Biochemist: The target is the minor tail protein from Celiavirus.

Target sequence: MSTIPYRLYNGTVNTGGPYVYWSGPAGMRVRLTHLVCCNTDTSPITLRIVVAGSSPLVIVPDVEIPASGIFTLDTPIDLGVEADLAWSASDTGLHLYLSGVISDS

Starting nanobody, numbered sequentially: QVQLQESGGGLVQPGGSLRLSCAASGSSISRYYMGWYRQPPGKQREWVATIFPGNFTEYADSVKGRFAISRDNAKNTVYLQMNDLKPEDTAVYYCNANRRYAQSWGQGTQVTVSS

Structural biologist: All structures and binding outcomes here are computed, with no measured affinities behind them.

Biochemist: Nanobody Y33, in CDR1, lies against target Y21, A52 and G53, hydrogen-bonding to D84 and the G53 backbone. R100, in CDR3, meets target S23, E82 and the G24 backbone. Hypothetically, would Y33H with R100G make binding worse or better?

Structural biologist: Much worse, by prediction. No reliable pose emerges. Histidine is shorter and glycine has no side chain, so both sets of contacts may suffer.

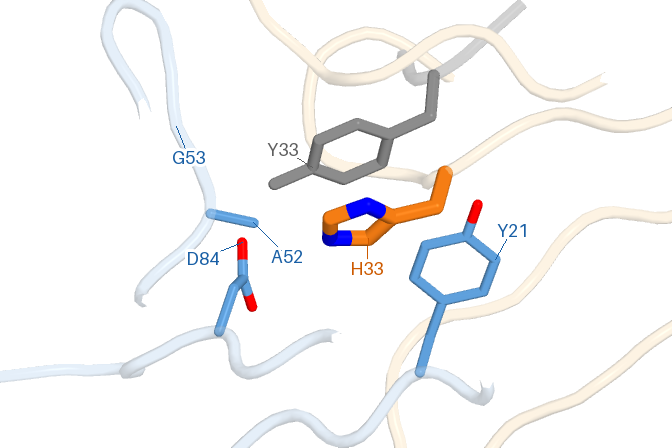
Y33H near target Y21, A52, G53 and D84, with the old side chain gray, the new one orange and target residues blue. Here and below, any dashes link polar atoms that lie close in one sampled model; only those that persist from model to model count as bonds in the text.

Biochemist: F52, in CDR2, rests on target Y19, A52, S55 and P56, while N98, in CDR3, grazes target Y21. How do Y33F, F52W and N98I affect the bound state?

Structural biologist: It is predicted to be destabilised, with no trustworthy pose. Losing the Y33 hydroxyl or enlarging residue 52 could each be responsible.

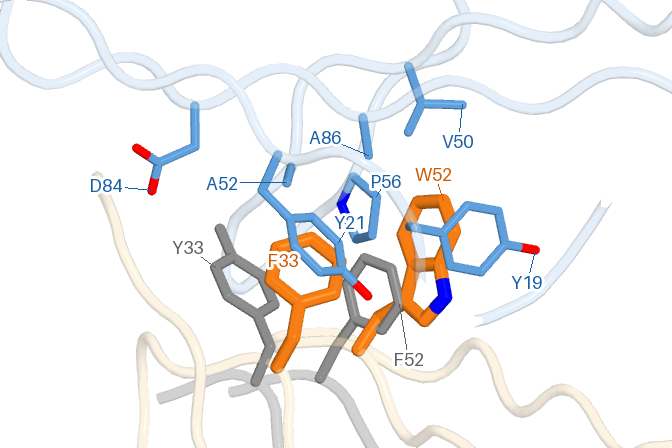
F52W and Y33F near target Y19, Y21, A52 and D84.

Biochemist: In CDR2, G54 bonds backbone to backbone with target S54, and F56 covers target S55 and P56. After G54H and F56R, does the binder attach better?

Structural biologist: No, far less well in the model, and its placement is uncertain. The backbone pairing may need glycine's flexibility, or the target proline may favor an aromatic neighbor.

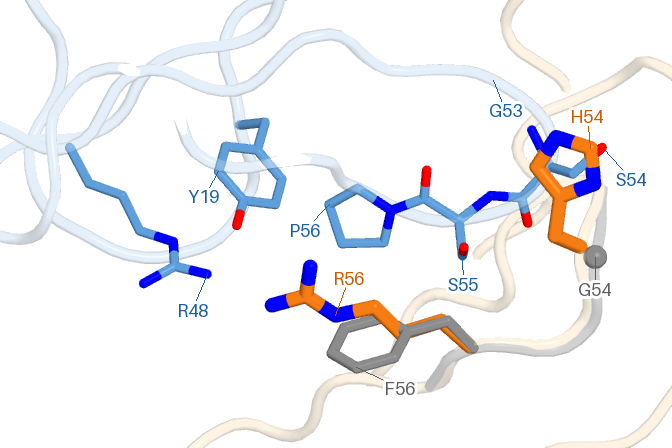
F56R and G54H, laid onto the earlier pose, near target S54, S55 and P56.

Biochemist: R31, in CDR1, has no steady target contact. Is R31K with Y33H predicted to strengthen or weaken binding?

Structural biologist: To weaken it greatly, without a dependable pose. Y33H recurs here, making it the likelier cause.

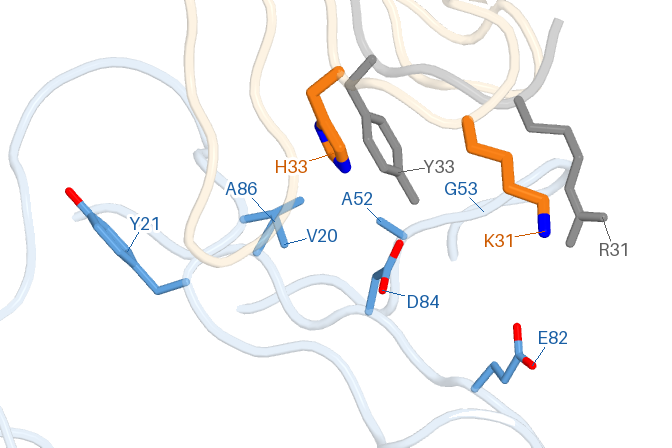
Y33H and R31K near target Y21, A52, G53 and D84.

Biochemist: P53, in CDR2, touches target G53, and Y101, in CDR3, brushes target S23 and G24. Which way does binding move with Y33R, P53A and Y101R?

Structural biologist: Sharply downward, as computed. The pose is unresolved, so contacts cannot tell us why.

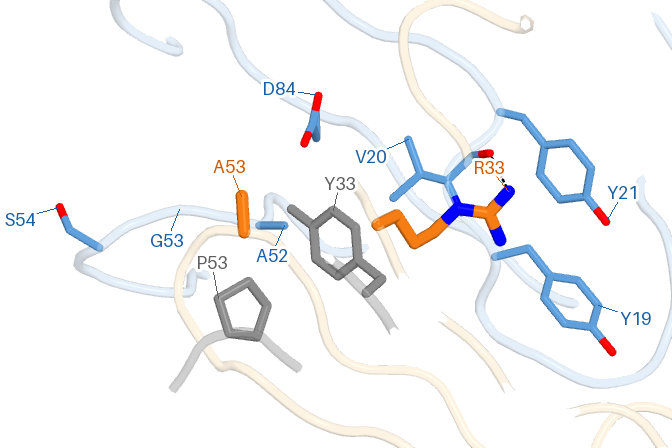
Y33R and P53A near target Y21, A52, G53 and D84.

Biochemist: Would F52Q, P53S and N98V, at the positions facing target A52, G53 and Y21, make binding worse or better?

Structural biologist: Much worse, the prediction says, with no credible complex. Polar glutamine may be a poor substitute for a ring against the target's alanine and proline.

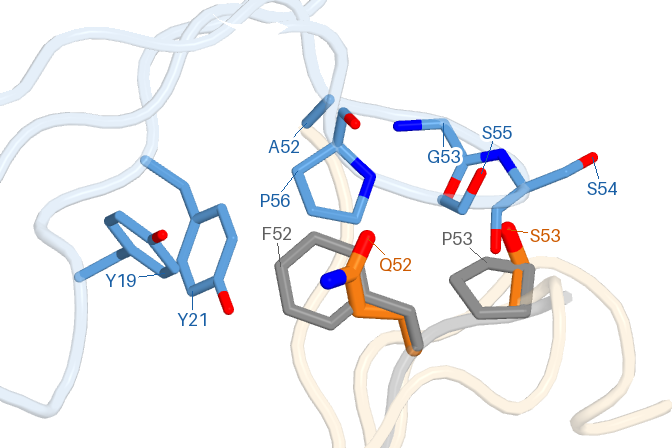
F52Q and P53S, laid onto the earlier pose, near target Y19, A52, G53 and P56.

Biochemist: What do R31H, away from the contacts, and F52M, on that same patch, do to the bound state?

Structural biologist: The model strongly destabilises it and settles on no pose. Methionine is hydrophobic, so a flat ring may matter too, though R31H clouds the inference.

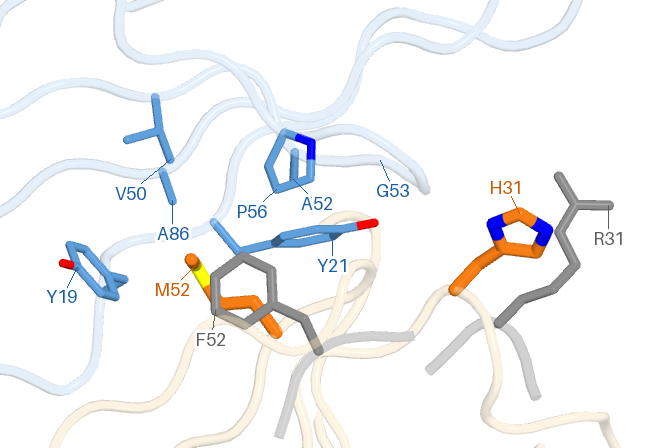
F52M and R31H near target Y19, A52 and P56.

Biochemist: T50, in CDR2, only skims target Y21. Does the binder attach better after Y33V, T50W and F56L?

Structural biologist: No, it is expected to attach far less well, and cannot be placed reliably. Contacting rings disappear while tryptophan adds bulk, and those effects are inseparable.

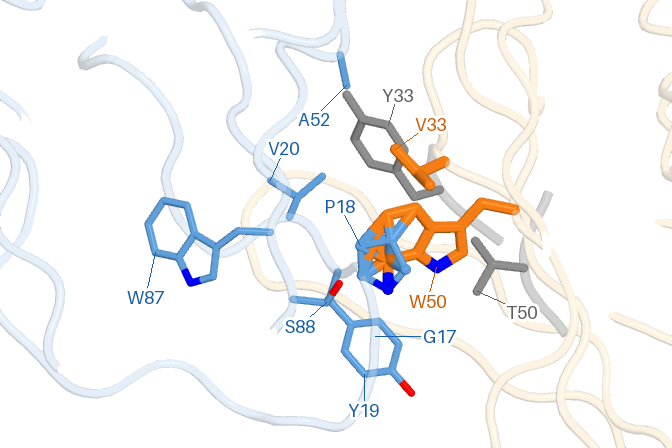
Y33V and T50W near target P18, Y19, V20 and A52.

Biochemist: Y33 and F52 both touch target A52. Is Y33G with F52Y predicted to strengthen or weaken binding?

Structural biologist: To weaken it greatly, again without a firm pose. Removing the whole side chain at 33 could mask whatever F52Y does.

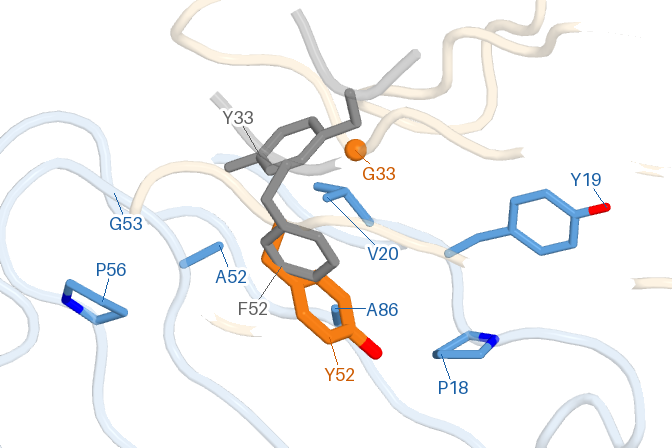
F52Y and Y33G near target P18, Y19, A52 and G53.

Biochemist: R99, in CDR3, lightly touches target E82. Where does binding go with R99S plus F56K, over target S55 and P56?

Structural biologist: Downward in the prediction, with the pose in doubt. Lysine may cover the proline poorly, or losing a positive charge near E82 may hurt.

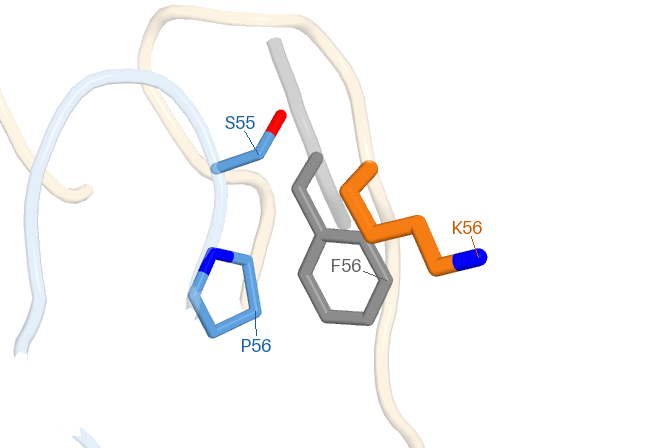
F56K near target S55 and P56.

Biochemist: Would P53S, beside target G53, and F56Y, over target S55 and P56, make binding worse or better?

Structural biologist: Better, as modelled, and this becomes the baseline. Nanobody S53 hydrogen-bonds to the backbone of target G53 and S54, while Y56 keeps the ring's contacts. Nanobody N98 settles against target Y21, and R100 gains a salt bridge to target E82. Unlike proline, serine offers a backbone NH and a hydroxyl, which plausibly suits this exposed loop. Its earlier showing alongside F52Q and N98V suggests that it cannot rescue every combination.

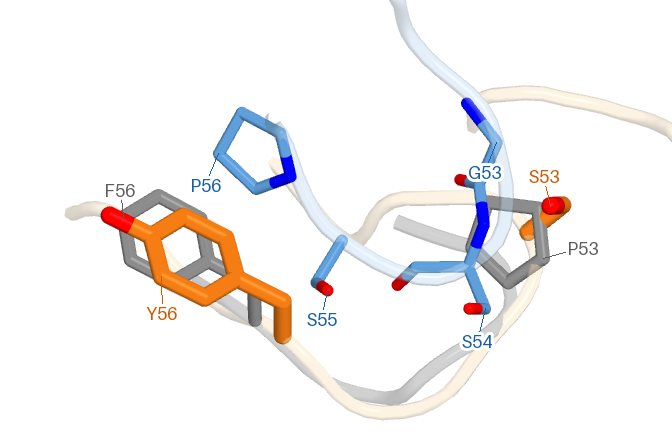
F56Y and P53S near target G53, S54, S55 and P56.

Biochemist: Besides that bridge, R100 now contacts target S23 and A26. How do R100K and the reversal Y56F affect the bound state?

Structural biologist: It is computed to be destabilised. F56 keeps the same partners, but K100 touches only target S23. Arginine's longer reach and broad charged group may be what is missing.

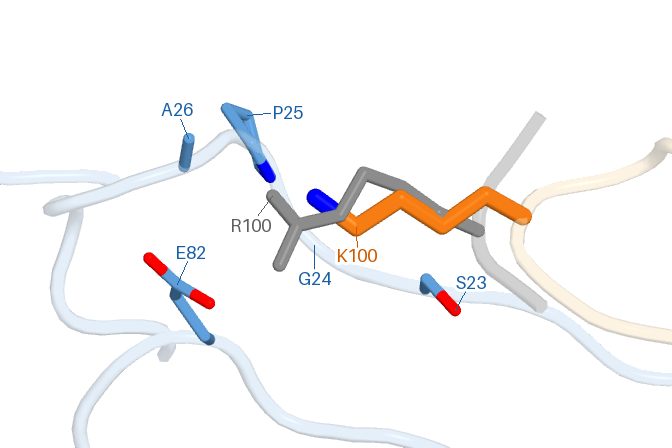
R100K near target S23, A26 and E82.

Biochemist: F52 lies against target Y19, A52, G53, S55 and P56, while Q103, in CDR3, has no lasting contact. After F52Y and Q103R, does the binder attach better?

Structural biologist: Yes, far better by prediction, giving a new baseline. Y52 sits against target P18, A52 and P56. R103 lies along target Y19 and hydrogen-bonds to the V20 backbone. Nanobody N96 now bonds to target Y19 as E58 lets go, and framework W47 reaches target G16. Y33 shifts from target Y21 to V20 and loses its bond to G53. Arginine's reach to the strand may favor this rearrangement, but neither edit is tested alone.

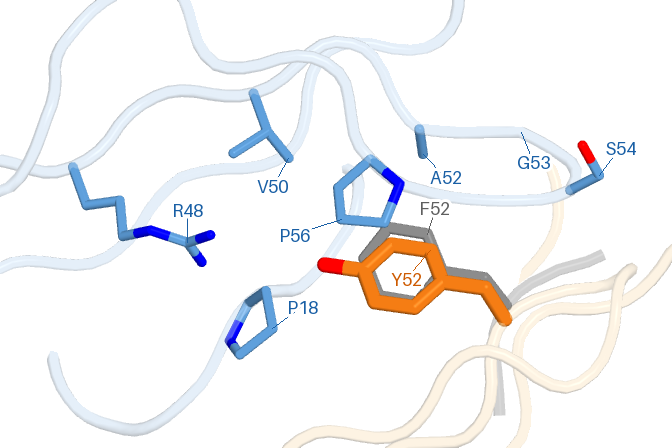
F52Y near target P18, A52 and P56.

Biochemist: Y33 now touches target V20, A52, G53 and D84, still hydrogen-bonding to D84. T57, in CDR2, and A102, in CDR3, make no steady contact. Are Y33L, T57A and A102S predicted to strengthen or weaken binding?

Structural biologist: To strengthen it, and all three join the baseline. L33 just brushes target P18, V20 and A52, while A57 and S102 remain uninvolved. Y52 adds target V50 and S55, and E58 meets target P18, although R99 loses a salt bridge to target D84. A smaller residue at 33 may let its neighbors settle in this rearranged interface, whereas the starting pose seemed to need tyrosine.

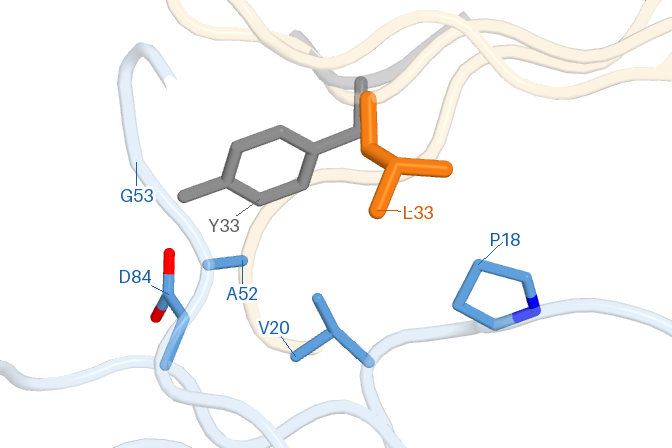
Y33L near target P18, V20, A52 and D84.

Biochemist: From those contacts, which way does binding move with L33F and the reversals Y52F and R103Q?

Structural biologist: Steeply downward in the model. F33 touches target A52, F52 loses target P18 and S55, and Q103 has no steady partner. N96 releases target Y19, and S53 loses its backbone pairing with target G53. That fits the importance of Y52 and R103, though added bulk at 33 could contribute.

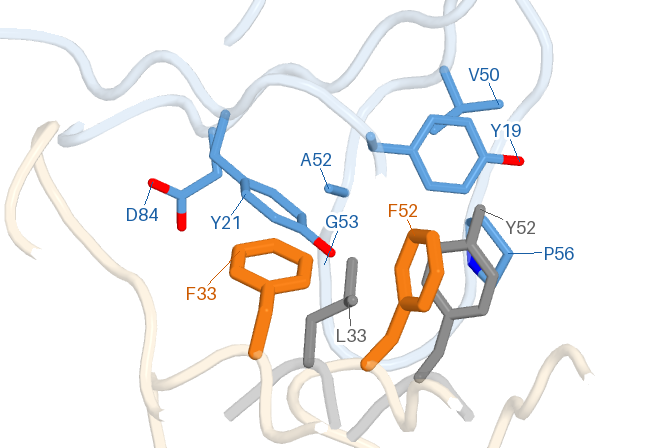
Y52F and L33F near target Y19, V50, A52 and P56.

Biochemist: S53 bonds to the target loop's backbone. R100 touches target S23, bonds to the G24 and E82 backbones, and forms a salt bridge with D84. Would S53A with R100Y be worse or better?

Structural biologist: Worse, as predicted. Nanobody A53 keeps only the backbone pairing with target G53. Y100 contacts target S23, E82 and D84 and hydrogen-bonds to E82, while L33 gains target Y19. Those contacts apparently cannot replace the lost hydroxyl and positive charge.

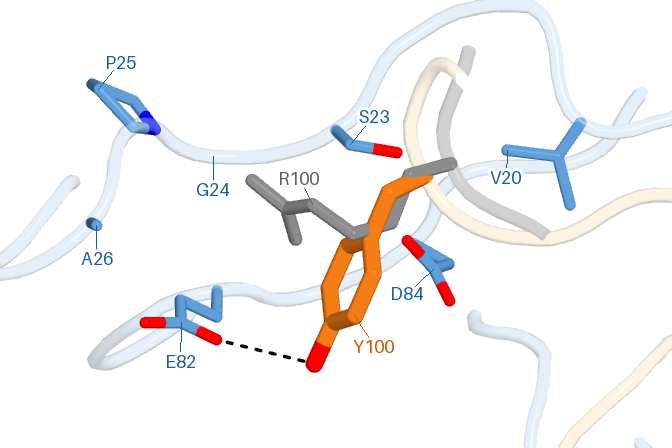
R100Y near target S23, G24, E82 and D84.

Biochemist: Y52 spans target P18, V50, A52, S55 and P56, and N96, in CDR3, bonds to target Y19. What do Y52A and N96V do to the bound state?

Structural biologist: They are predicted to destabilise it severely, leaving no convincing pose. Alanine probably cannot cover that patch, and valine's side chain cannot hydrogen-bond.

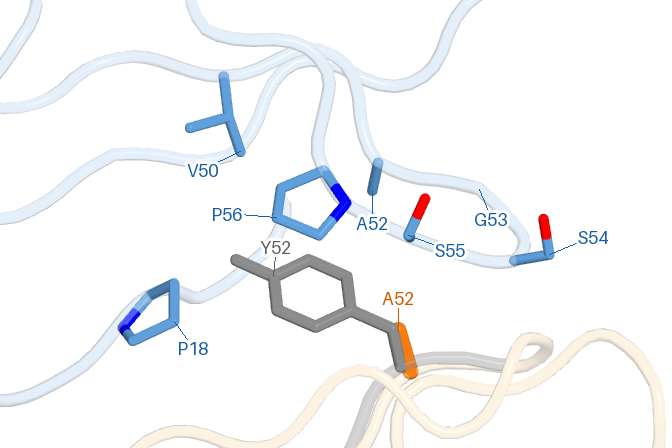
Y52A, laid onto the earlier pose, near target P18, V50, A52 and P56.

Biochemist: R100 pairs with target D84, and R103 holds target Y19 and V20. Does the binder attach better after R100H and R103Q?

Structural biologist: No, far less well, as computed. H100 hydrogen-bonds to target S23 and D84 without a salt bridge. Q103 bonds to target Y19 but misses V20. The contacts of N96 with target Y19, Y52 with V50 and E58 with P18 also erode. Shorter, largely neutral side chains seem to be poor replacements.

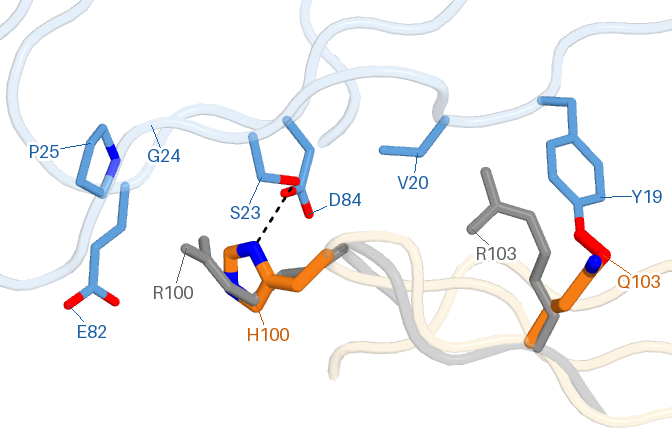
R100H and R103Q near target Y19, V20, S23 and D84.

Biochemist: Y56 covers target S55 and P56, and R100 faces target E82 and D84. Are Y56E and R100E predicted to strengthen or weaken binding?

Structural biologist: To weaken it greatly. E56 keeps the same neighbors, but E100 sits near target D84, where like charges probably repel. Y52 also loses target P18, and S53 loses bonds to the target loop.

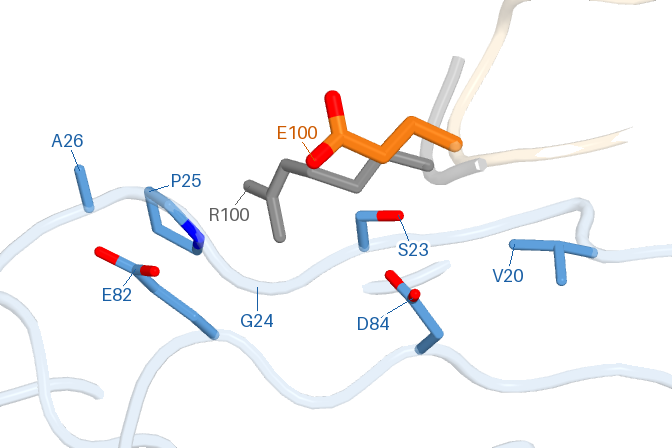
R100E near target S23, E82 and D84.

Biochemist: Which design is best overall?

Structural biologist: The baseline carrying Y33L, F52Y, P53S, F56Y, T57A, A102S and Q103R. It has a confidently modelled interface and is predicted to bind far better than the start.

Final sequence: QVQLQESGGGLVQPGGSLRLSCAASGSSISRYLMGWYRQPPGKQREWVATIYSGNYAEYADSVKGRFAISRDNAKNTVYLQMNDLKPEDTAVYYCNANRRYSRSWGQGTQVTVSS

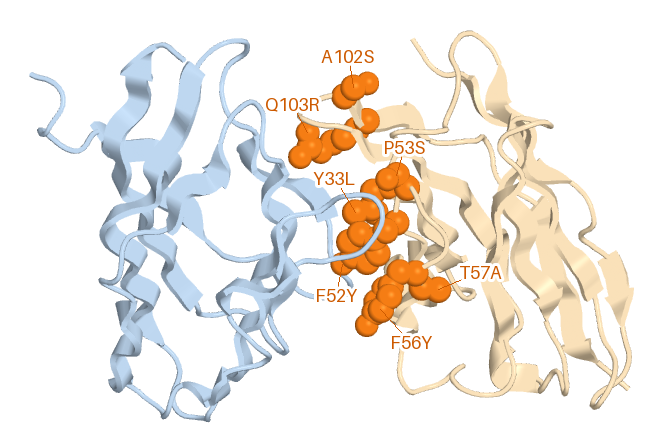
The whole final complex, with the target pale blue, the binder pale orange and side chains that differ from the start as orange spheres.

Biochemist: What does this target want from a binder?

Structural biologist: In CDR2, the predictions favor tyrosine at 52 over target P18, V50, A52 and P56, and an aromatic at 56 over target S55 and P56. Between them, serine at 53 and glycine at 54 bond to the target loop's backbone. Nanobody W47, T50 and E58 gather around target P18, with E58 also pairing with target R48.

In CDR3, they favor arginine at 100 for the acidic target E82 and D84, and arginine at 103 alongside N96 and N98 at target Y19 and V20. Nanobody Y101 rests against target W22 and S23. Position 33 depends on context, with tyrosine suiting the starting pose and leucine accommodated in the rearranged one.

The predictions argue against losing the rings at 52 and 56 or replacing either arginine, particularly with an acid at 100. Every variant combines edits, so each preference remains an inference.